A tryptophan sat among leucines and acidic side chains on a largely helical surface of the target, an arsenite-transporting ATPase from Myxococcia. All structures and effects described here came from computation, and none was measured in an experiment.

Target sequence: MNAPFLTRPVQFFTGKGGVGKSTVLGALATASARAGKRPLIVELGIHTSSSHLFDGPHVGYEPSQIAPGIHATRVVFEPALIDYVTSRLKLRAIAILVARNNSLRRLFMAAPGVDEIVTLHRVAQLAAEGCWDPILVDLESTGHALMFFDLPGVLEVFLKDGPLRQVLDSATALVRDPARSAVHIVTVPEPLAVRETVQLYDGLRGRKDLHLGHLFINRMPRQWLDEAEERLVERELEGASVGQPWAEDLALAEYLTQRRRTAEKCLRGLRRDIPLPTVILDEHEEDSARIIEALCGTLLSLEVW

Starting minibinder, 73 residues: MEEFKKKLRETMYYFGSQDVPVEDVREFIEYLMREVRAAGFEDEEDREDLLLYIRLELRVYEILMRHKRKRRR

Here is the predicted structure of the unmutated complex.
């Protein structure tokens, strides 16, 4: 409860698809704004989850407001490349020509991890501007997280000295500094997701170039029945005739109980295999705005601000 | 004991058919549990069994009303 992870300027979030990561980020941004901060959501890739969550405008490369006190940006390769080349050449017109030349682009894309470095450089630029607190980065997939940390071998040889080495050093300095950033993992308490999340954690844990923060366990099923009530349900079902309304009602209660038991087993496995501070967020069946409101209330109560 | 449980179940289904708010049903159930706690029982285990059954009826009502609203969406 006393882990001050949201005091860092940059917060990275990763996890497998379908875990509700965008909703968790939306709730974190909403909680941050209510705490008087200036959150920025940074999305990578082609989908714009934040605009759908808040019914806000299209999110482009330049930060724009998507809800009261909340801004978002979507970092894509070409604008990030332009910004990188501009920072080295000091001539935007030339940087645009470089980014849009197919041969030059192919040269940059032939080096592994360059688009990730350019993207991470943009995040570092946004942090350096000092306008945002916190910057919440959606890594979209586990591939982005692992790519950040598979770069150094070949690229270090290739980038020994020169302008690209300076960008690499600046970007990795952000990720390596525990005062400036942390990487959080978002998952759900389902058996397949547990396996995938443990694999992700194992890939990240030994790396000296990042700091793992929290494990967010989203969509925890509600516990409807206590142990005595569960036993009574089982007893009542043994005495009930198939097809009776009461038997059907008890079957639903039993189904919900088994969903919770499975999730609790998954939670124990996650806590056993992933020794990170955990945040448990309840499952909600409302529209996006109500889900964000409920999760925001939970996050504010945790006193991690 | 069994007659009471059957009558309570019928009452809870009637409440469900009328969409009685969970908060009102909870107040009814809490009143009923207070009466059972105050009643004279020769065997205290019978009292506890009845209280548990009454609680289960409320839990089932909560579940059903939640899923009723979910299905309408």
């Amino acid at each position: 409860m006393n882990a001050p992870f949201l005091t860092r300027p940059v917060q990275f979030f990763t996890g497998k698809g379908g875990v509700g990561k965008s909703t968790v980020l939306g709730a974190l941004a909403t909680a941050s704004a209510r705490a008087g901060k200036r959150p920025l959501i940074v999305e990578l890739g082609i989908h714009t989850s934040s605009s759908h969550l808040f019914d806000g405008p299209h999110v482009g490369y330049e930060p724009s407001q998507i809800a009261p006190g909340i801004h978002a940006t979507r970092v894509v390769f070409e604008p990030a490349l332009i910004d990188y080349v501009t920072s080295r050449l000091k001539l935007r017109a030339i940087a645009i020509l470089v980014a849009r030349n197919n041969s030059l682009r192919r040269l940059f894309m032939a080096a592994p991890g360059v688009d990730e470095i350019v993207t991470l450089h943009r995040v570092a630029q946004l942090a350096a501007e000092g306008c945002w607190d916190p910057i919440l980065v959606d890594l979209e997939s586990t591939g982005h997280a692992l790519m950040f940390f598979d770069l150094p071998g070949v690229l270090e040889v290739f980038l020994k000295d020169g302008p690209l080495r300076q960008v690499l050093d600046s970007a990795t300095a952000l990720v390596r500094d525990p005062a400036r950033s942390a990487v959080h993992i978002v998952t759900v308490p389902e058996p397949l997701a547990v396996r995938e999340t443990v694999q992700l954690y194992d890939g990240l844990r030994g790396r000296k170039d990042l700091h793992l923060g929290h494990l967010f366990i989203n969509r925890m099923p509600r516990q409807w029945l206590d142990e005595a009530e569960e036993r009574l349900v089982e007893r009542e079902l043994e005495g009930a005739s198939v097809g009776q309304p009461w038997a059907e009602d008890l079957a639903l209660a039993e189904y919900l109980t088994q969903r919770r038991r499975t999730a609790e087993k998954c939670l124990r496995g996650l806590r056993r295999d992933i020794p990170l501070p955990t945040v448990i967020l309840d499952e909600h069946e409302e529209d996006s705005a109500r889900i964000i409101e409920a999760l925001c209330g939970t996050l504010l109560s945790l006193e991690v601000w | 004991m069994e007659e009471f449980k059957k009558k309570l179940r019928e009452t809870m289904y009637y409440f469900g058919s009328q969409d009685v708010p969970v908060e009102d049903v909870r107040e009814f159930i809490e009143y009923l549990m207070r009466e059972v706690r105050a009643a004279g029982f020769e065997d205290e285990e019978d009292r506890e069994d009845l209280l548990l059954y009454i609680r289960l009826e409320l839990r089932v009502y909560e579940i059903l009303m939640r899923h009723k609203r979910k299905r309408r969406r």

That tryptophan, Trp246, met Arg9 and Tyr13 from the binder's first helix, while the third helix supplied the rest of the interface. Each variant was made from the best design so far, the incumbent, and compared with it.

L52K with L56V was computed to be strongly unfavorable. In the incumbent's third helix, Leu52 lay against target Ala228, Glu229 and Leu232, and Leu56 against target Leu232 and Val233. The variant could not be placed reliably, but adding a charge and shortening a side chain plausibly spoiled this mostly nonpolar contact.

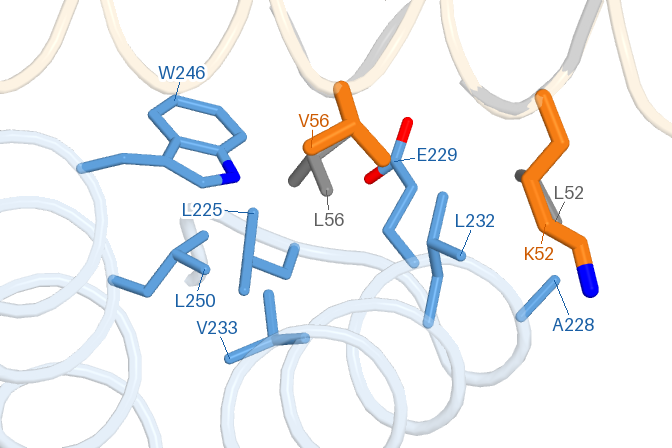
L52K and L56V laid onto the incumbent's pose near target Leu232 and Val233, with old side chains gray, new ones orange and target residues blue. Dashes in these pictures mark polar contacts in a single prediction; only those that persist from model to model count as bonds in the text.

E62P with R66P gave a large predicted loss. Binder Glu62 had grazed target Arg222 and Trp224, and Arg66 had rested on that tryptophan. No dependable complex emerged. Proline lacks the backbone hydrogen that a helix needs, so two of them probably distorted the third helix.

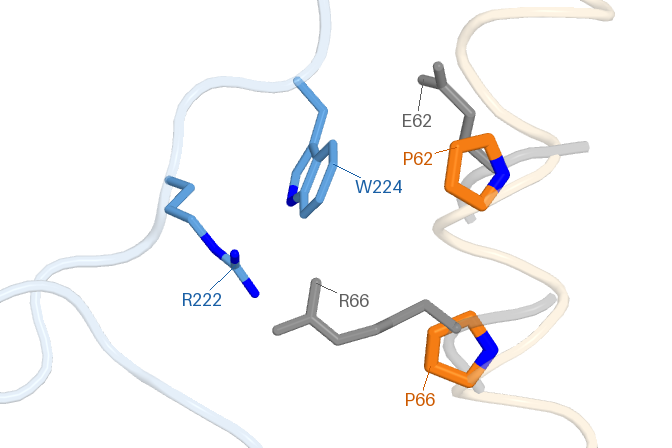
E62P and R66P beside target Arg222 and Trp224.

R9Q with L56R was predicted to be severely damaging. Binder Arg9 had formed a salt bridge with target Glu236 and leaned on Trp246, while Leu56 had covered nonpolar side chains. The variant's placement was uncertain, and either losing the bridge or pushing a charge into that patch could have been responsible.

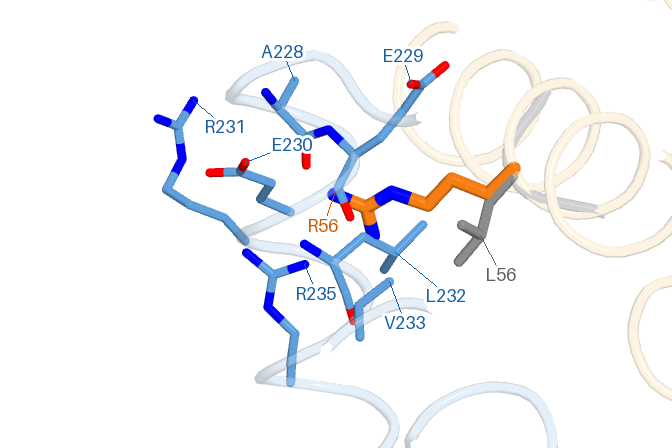
L56R laid onto the incumbent's pose near target Glu229, Leu232 and Val233.

R55H with R59H was computed to be unfavorable. Binder Arg55 had paired with target Asp226 and Glu229, and Arg59 with Glu229 while also touching Leu225. Histidine, shorter and mostly neutral, presumably could not sustain these salt bridges, although there was no trustworthy model to inspect.

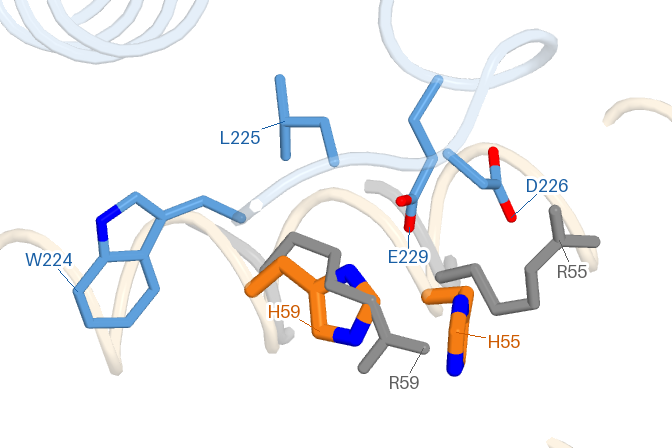
R55H and R59H near target Leu225, Asp226 and Glu229.

E57N with R66N brought a predicted gain. Binder Asn57 only brushed target Trp246, where the glutamate had made fuller contact. Asn66 kept the contact with target Trp224 and no longer put a positive charge near target Arg222. Relief of that repulsion was a plausible cause, though neither replacement was tested alone. Both were carried forward.

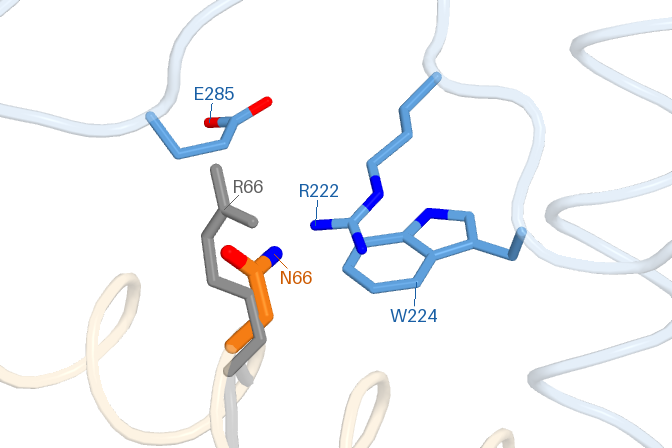
R66N near target Arg222, Trp224 and Glu285.

For L56Q with V60I, the outcome was a large predicted loss. Binder Val60 had sat against target Trp246 and Asp249, one helical turn from Leu56. With no reliable arrangement to examine, either the polar glutamine facing target Leu232 and Val233 or the bulkier isoleucine might have been at fault.

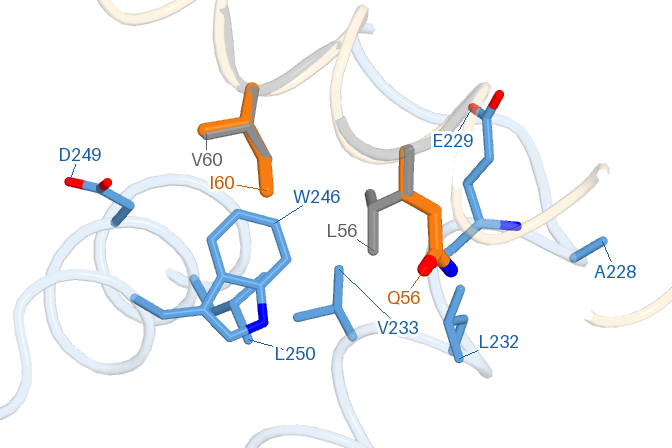
L56Q and V60I laid onto the incumbent's pose near target Leu232, Val233, Trp246 and Asp249.

G40D with H67E was predicted to be advantageous. Binder position 40, in a loop, made no lasting contact with the target before or after, and Glu67 in the third helix rested on target Leu252 as the histidine had. The contacts did not explain the gain. Both replacements entered the incumbent.

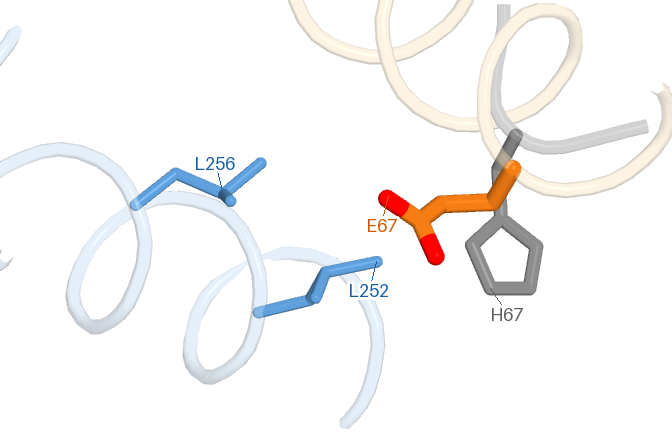
H67E beside target Leu252 and Leu256.

L56A with R73E was computed to be highly unfavorable. Binder Ala56 scarcely reached target Glu229 and Leu232, and the binder's terminal residue lost a faint contact with target Glu285. Elsewhere, binder Tyr13 lost its hydrogen bonds to target Asp249 and the Trp246 backbone, and binder Tyr53 came away from Trp246. This suggested that the leucine helped to seat both helices.

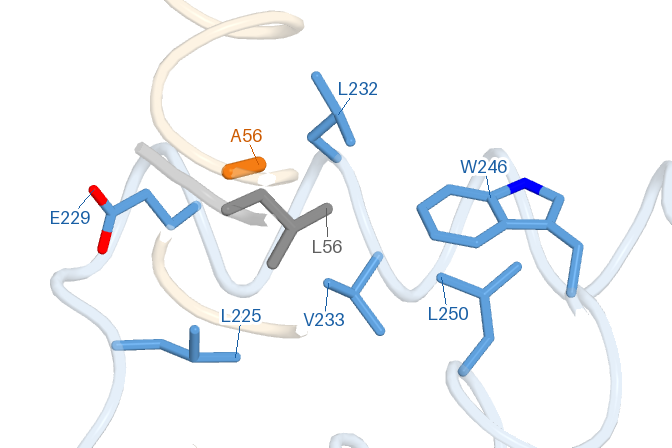
L56A near target Glu229, Leu232, Val233 and Trp246.

L56F with K70N was predicted to be very damaging. Binder Lys70, late in the third helix, had lain against target Glu285. The variant yielded no convincing complex. Phenylalanine kept position 56 nonpolar, but its broad, rigid ring may have fitted poorly against target Leu232 and Val233.

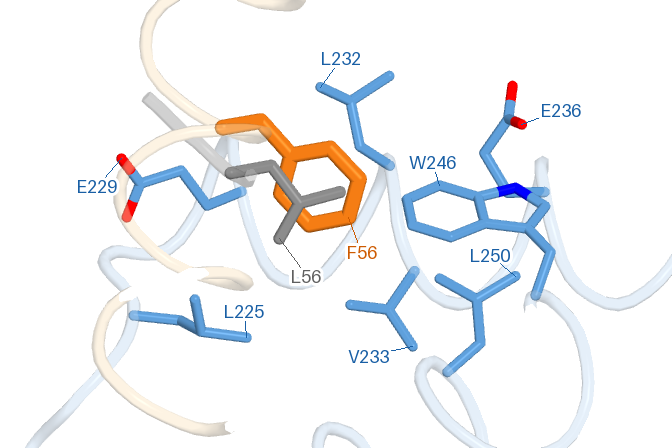
L56F near target Leu232, Val233 and Trp246.

Y31E with R69K was computed to be favorable. Binder position 31, in the second helix, had no consistent target contact in either form. Binder Lys69 formed a salt bridge with target Glu286, which the arginine had only skimmed. That pairing may have supplied the gain, although Y31E could also have contributed. Both were kept.

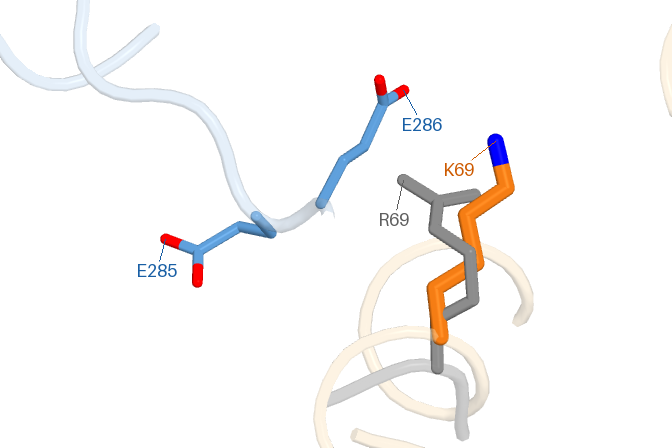
R69K beside target Glu285 and Glu286.

K69R with R73Y was predicted to be tolerated, with no clear change. Binder Arg69 retained the bridge to target Glu286 but came close to the positive Arg290, to which binder Tyr73 made a hydrogen bond. Repulsion and the new bond may have offset each other, and the incumbent stayed.

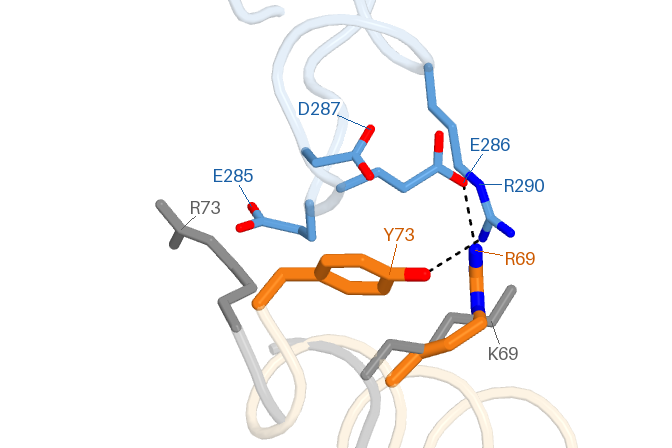
K69R and R73Y near target Glu286 and Arg290.

L56I with N57Y produced a large predicted loss. Binder Ile56 still met target Leu232 and Val233 and added Glu229. Asn57 had rested on target Trp246 in this incumbent, whereas Tyr57 merely grazed it, Glu236 and Leu250. As with L56A, the binder lost the Tyr13 hydrogen bonds and the contact between Tyr53 and target Trp246. Either isoleucine's branching near the backbone or the new ring could have shifted the binder.

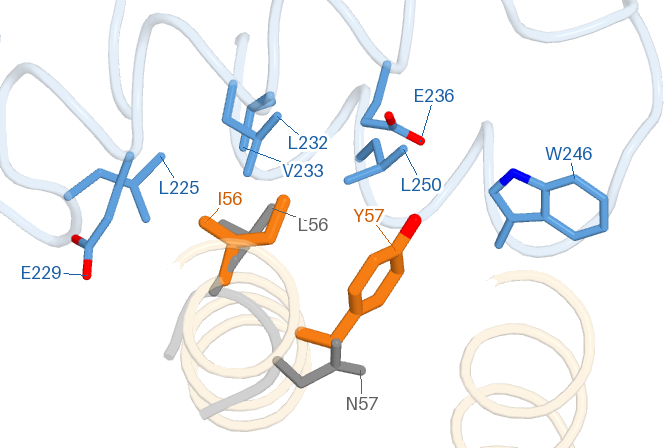
L56I and N57Y near target Leu232, Val233, Glu236 and Trp246.

L52F with V60L was computed to be strongly unfavorable. Both replacements enlarged binder side chains that already touched the target, Leu52 around Ala228 and Leu232, and Val60 at Trp246 and Asp249. Crowding was a reasonable inference, but the variant could not be positioned with confidence.

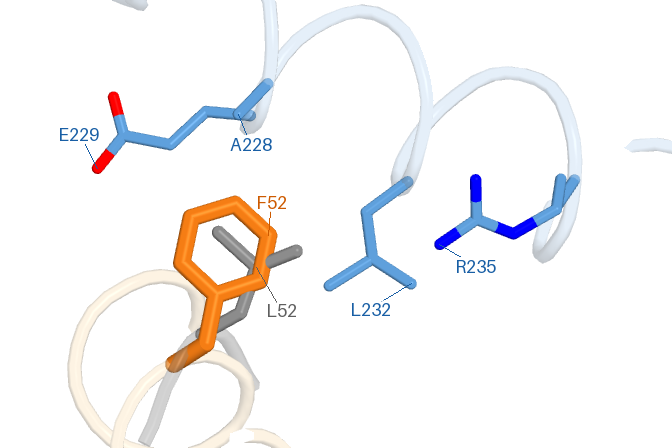
L52F near target Ala228, Glu229 and Leu232.

V60I with K70N was predicted to be neutral, and the incumbent remained. Binder Ile60 still met target Trp246 and Asp249, Asn70 still met target Glu285, and binder Tyr13 gained packing against Asp249. Because this pair was tolerated, the earlier losses involving V60I and K70N probably came from their partners, L56Q and L56F.

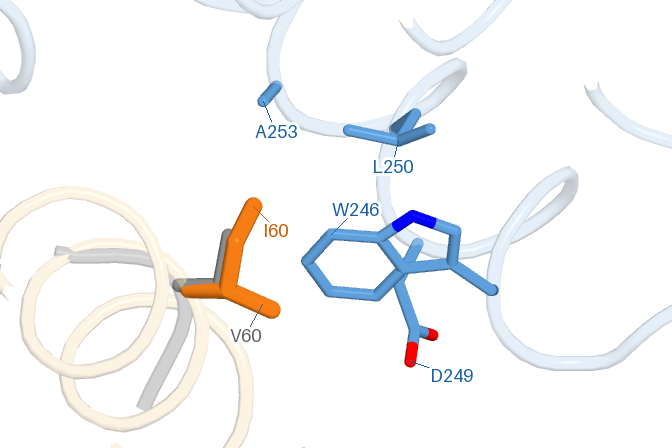
V60I beside target Trp246 and Asp249.

The best design overall carried Y31E, G40D, E57N, R66N, H67E and R69K, a large predicted gain over the start, with a confidently modelled interface.

Final sequence: MEEFKKKLRETMYYFGSQDVPVEDVREFIEELMREVRAADFEDEEDREDLLLYIRLNLRVYEILMNEKKKRRR

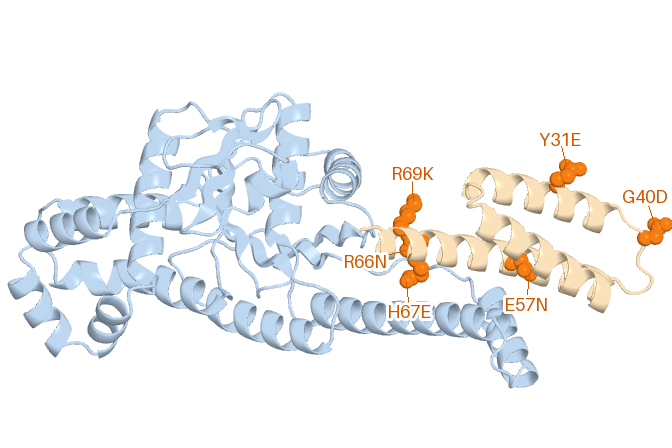
The whole final complex, with the target pale blue, the binder pale orange and side chains that differ from the start as orange spheres.

The predictions favored a binder helix with closely fitted aliphatic side chains. Leu56, against target Leu232 and Val233, appeared the most demanding: every variant that altered it fared far worse, although each also carried a second replacement. Binder Leu52 flanked it, position 60 accepted valine or isoleucine, and Ile63, never varied, covered target Trp224, Leu252, Ala253 and Leu256. Binder Arg9, Tyr13 and Tyr53 surrounded target Trp246, with Tyr13 supplying hydrogen bonds.

Around this core, the predictions favored positive side chains facing the target's acids, with arginines at binder positions 55 and 59 for Asp226 and Glu229, and lysine or perhaps arginine at 69 for Glu286. A neutral residue at binder position 66 seemed to suit the neighborhood of target Arg222. The models argued against prolines in the third helix, enlarging positions 52 and 60 together, and changing the size, shape or polarity of Leu56.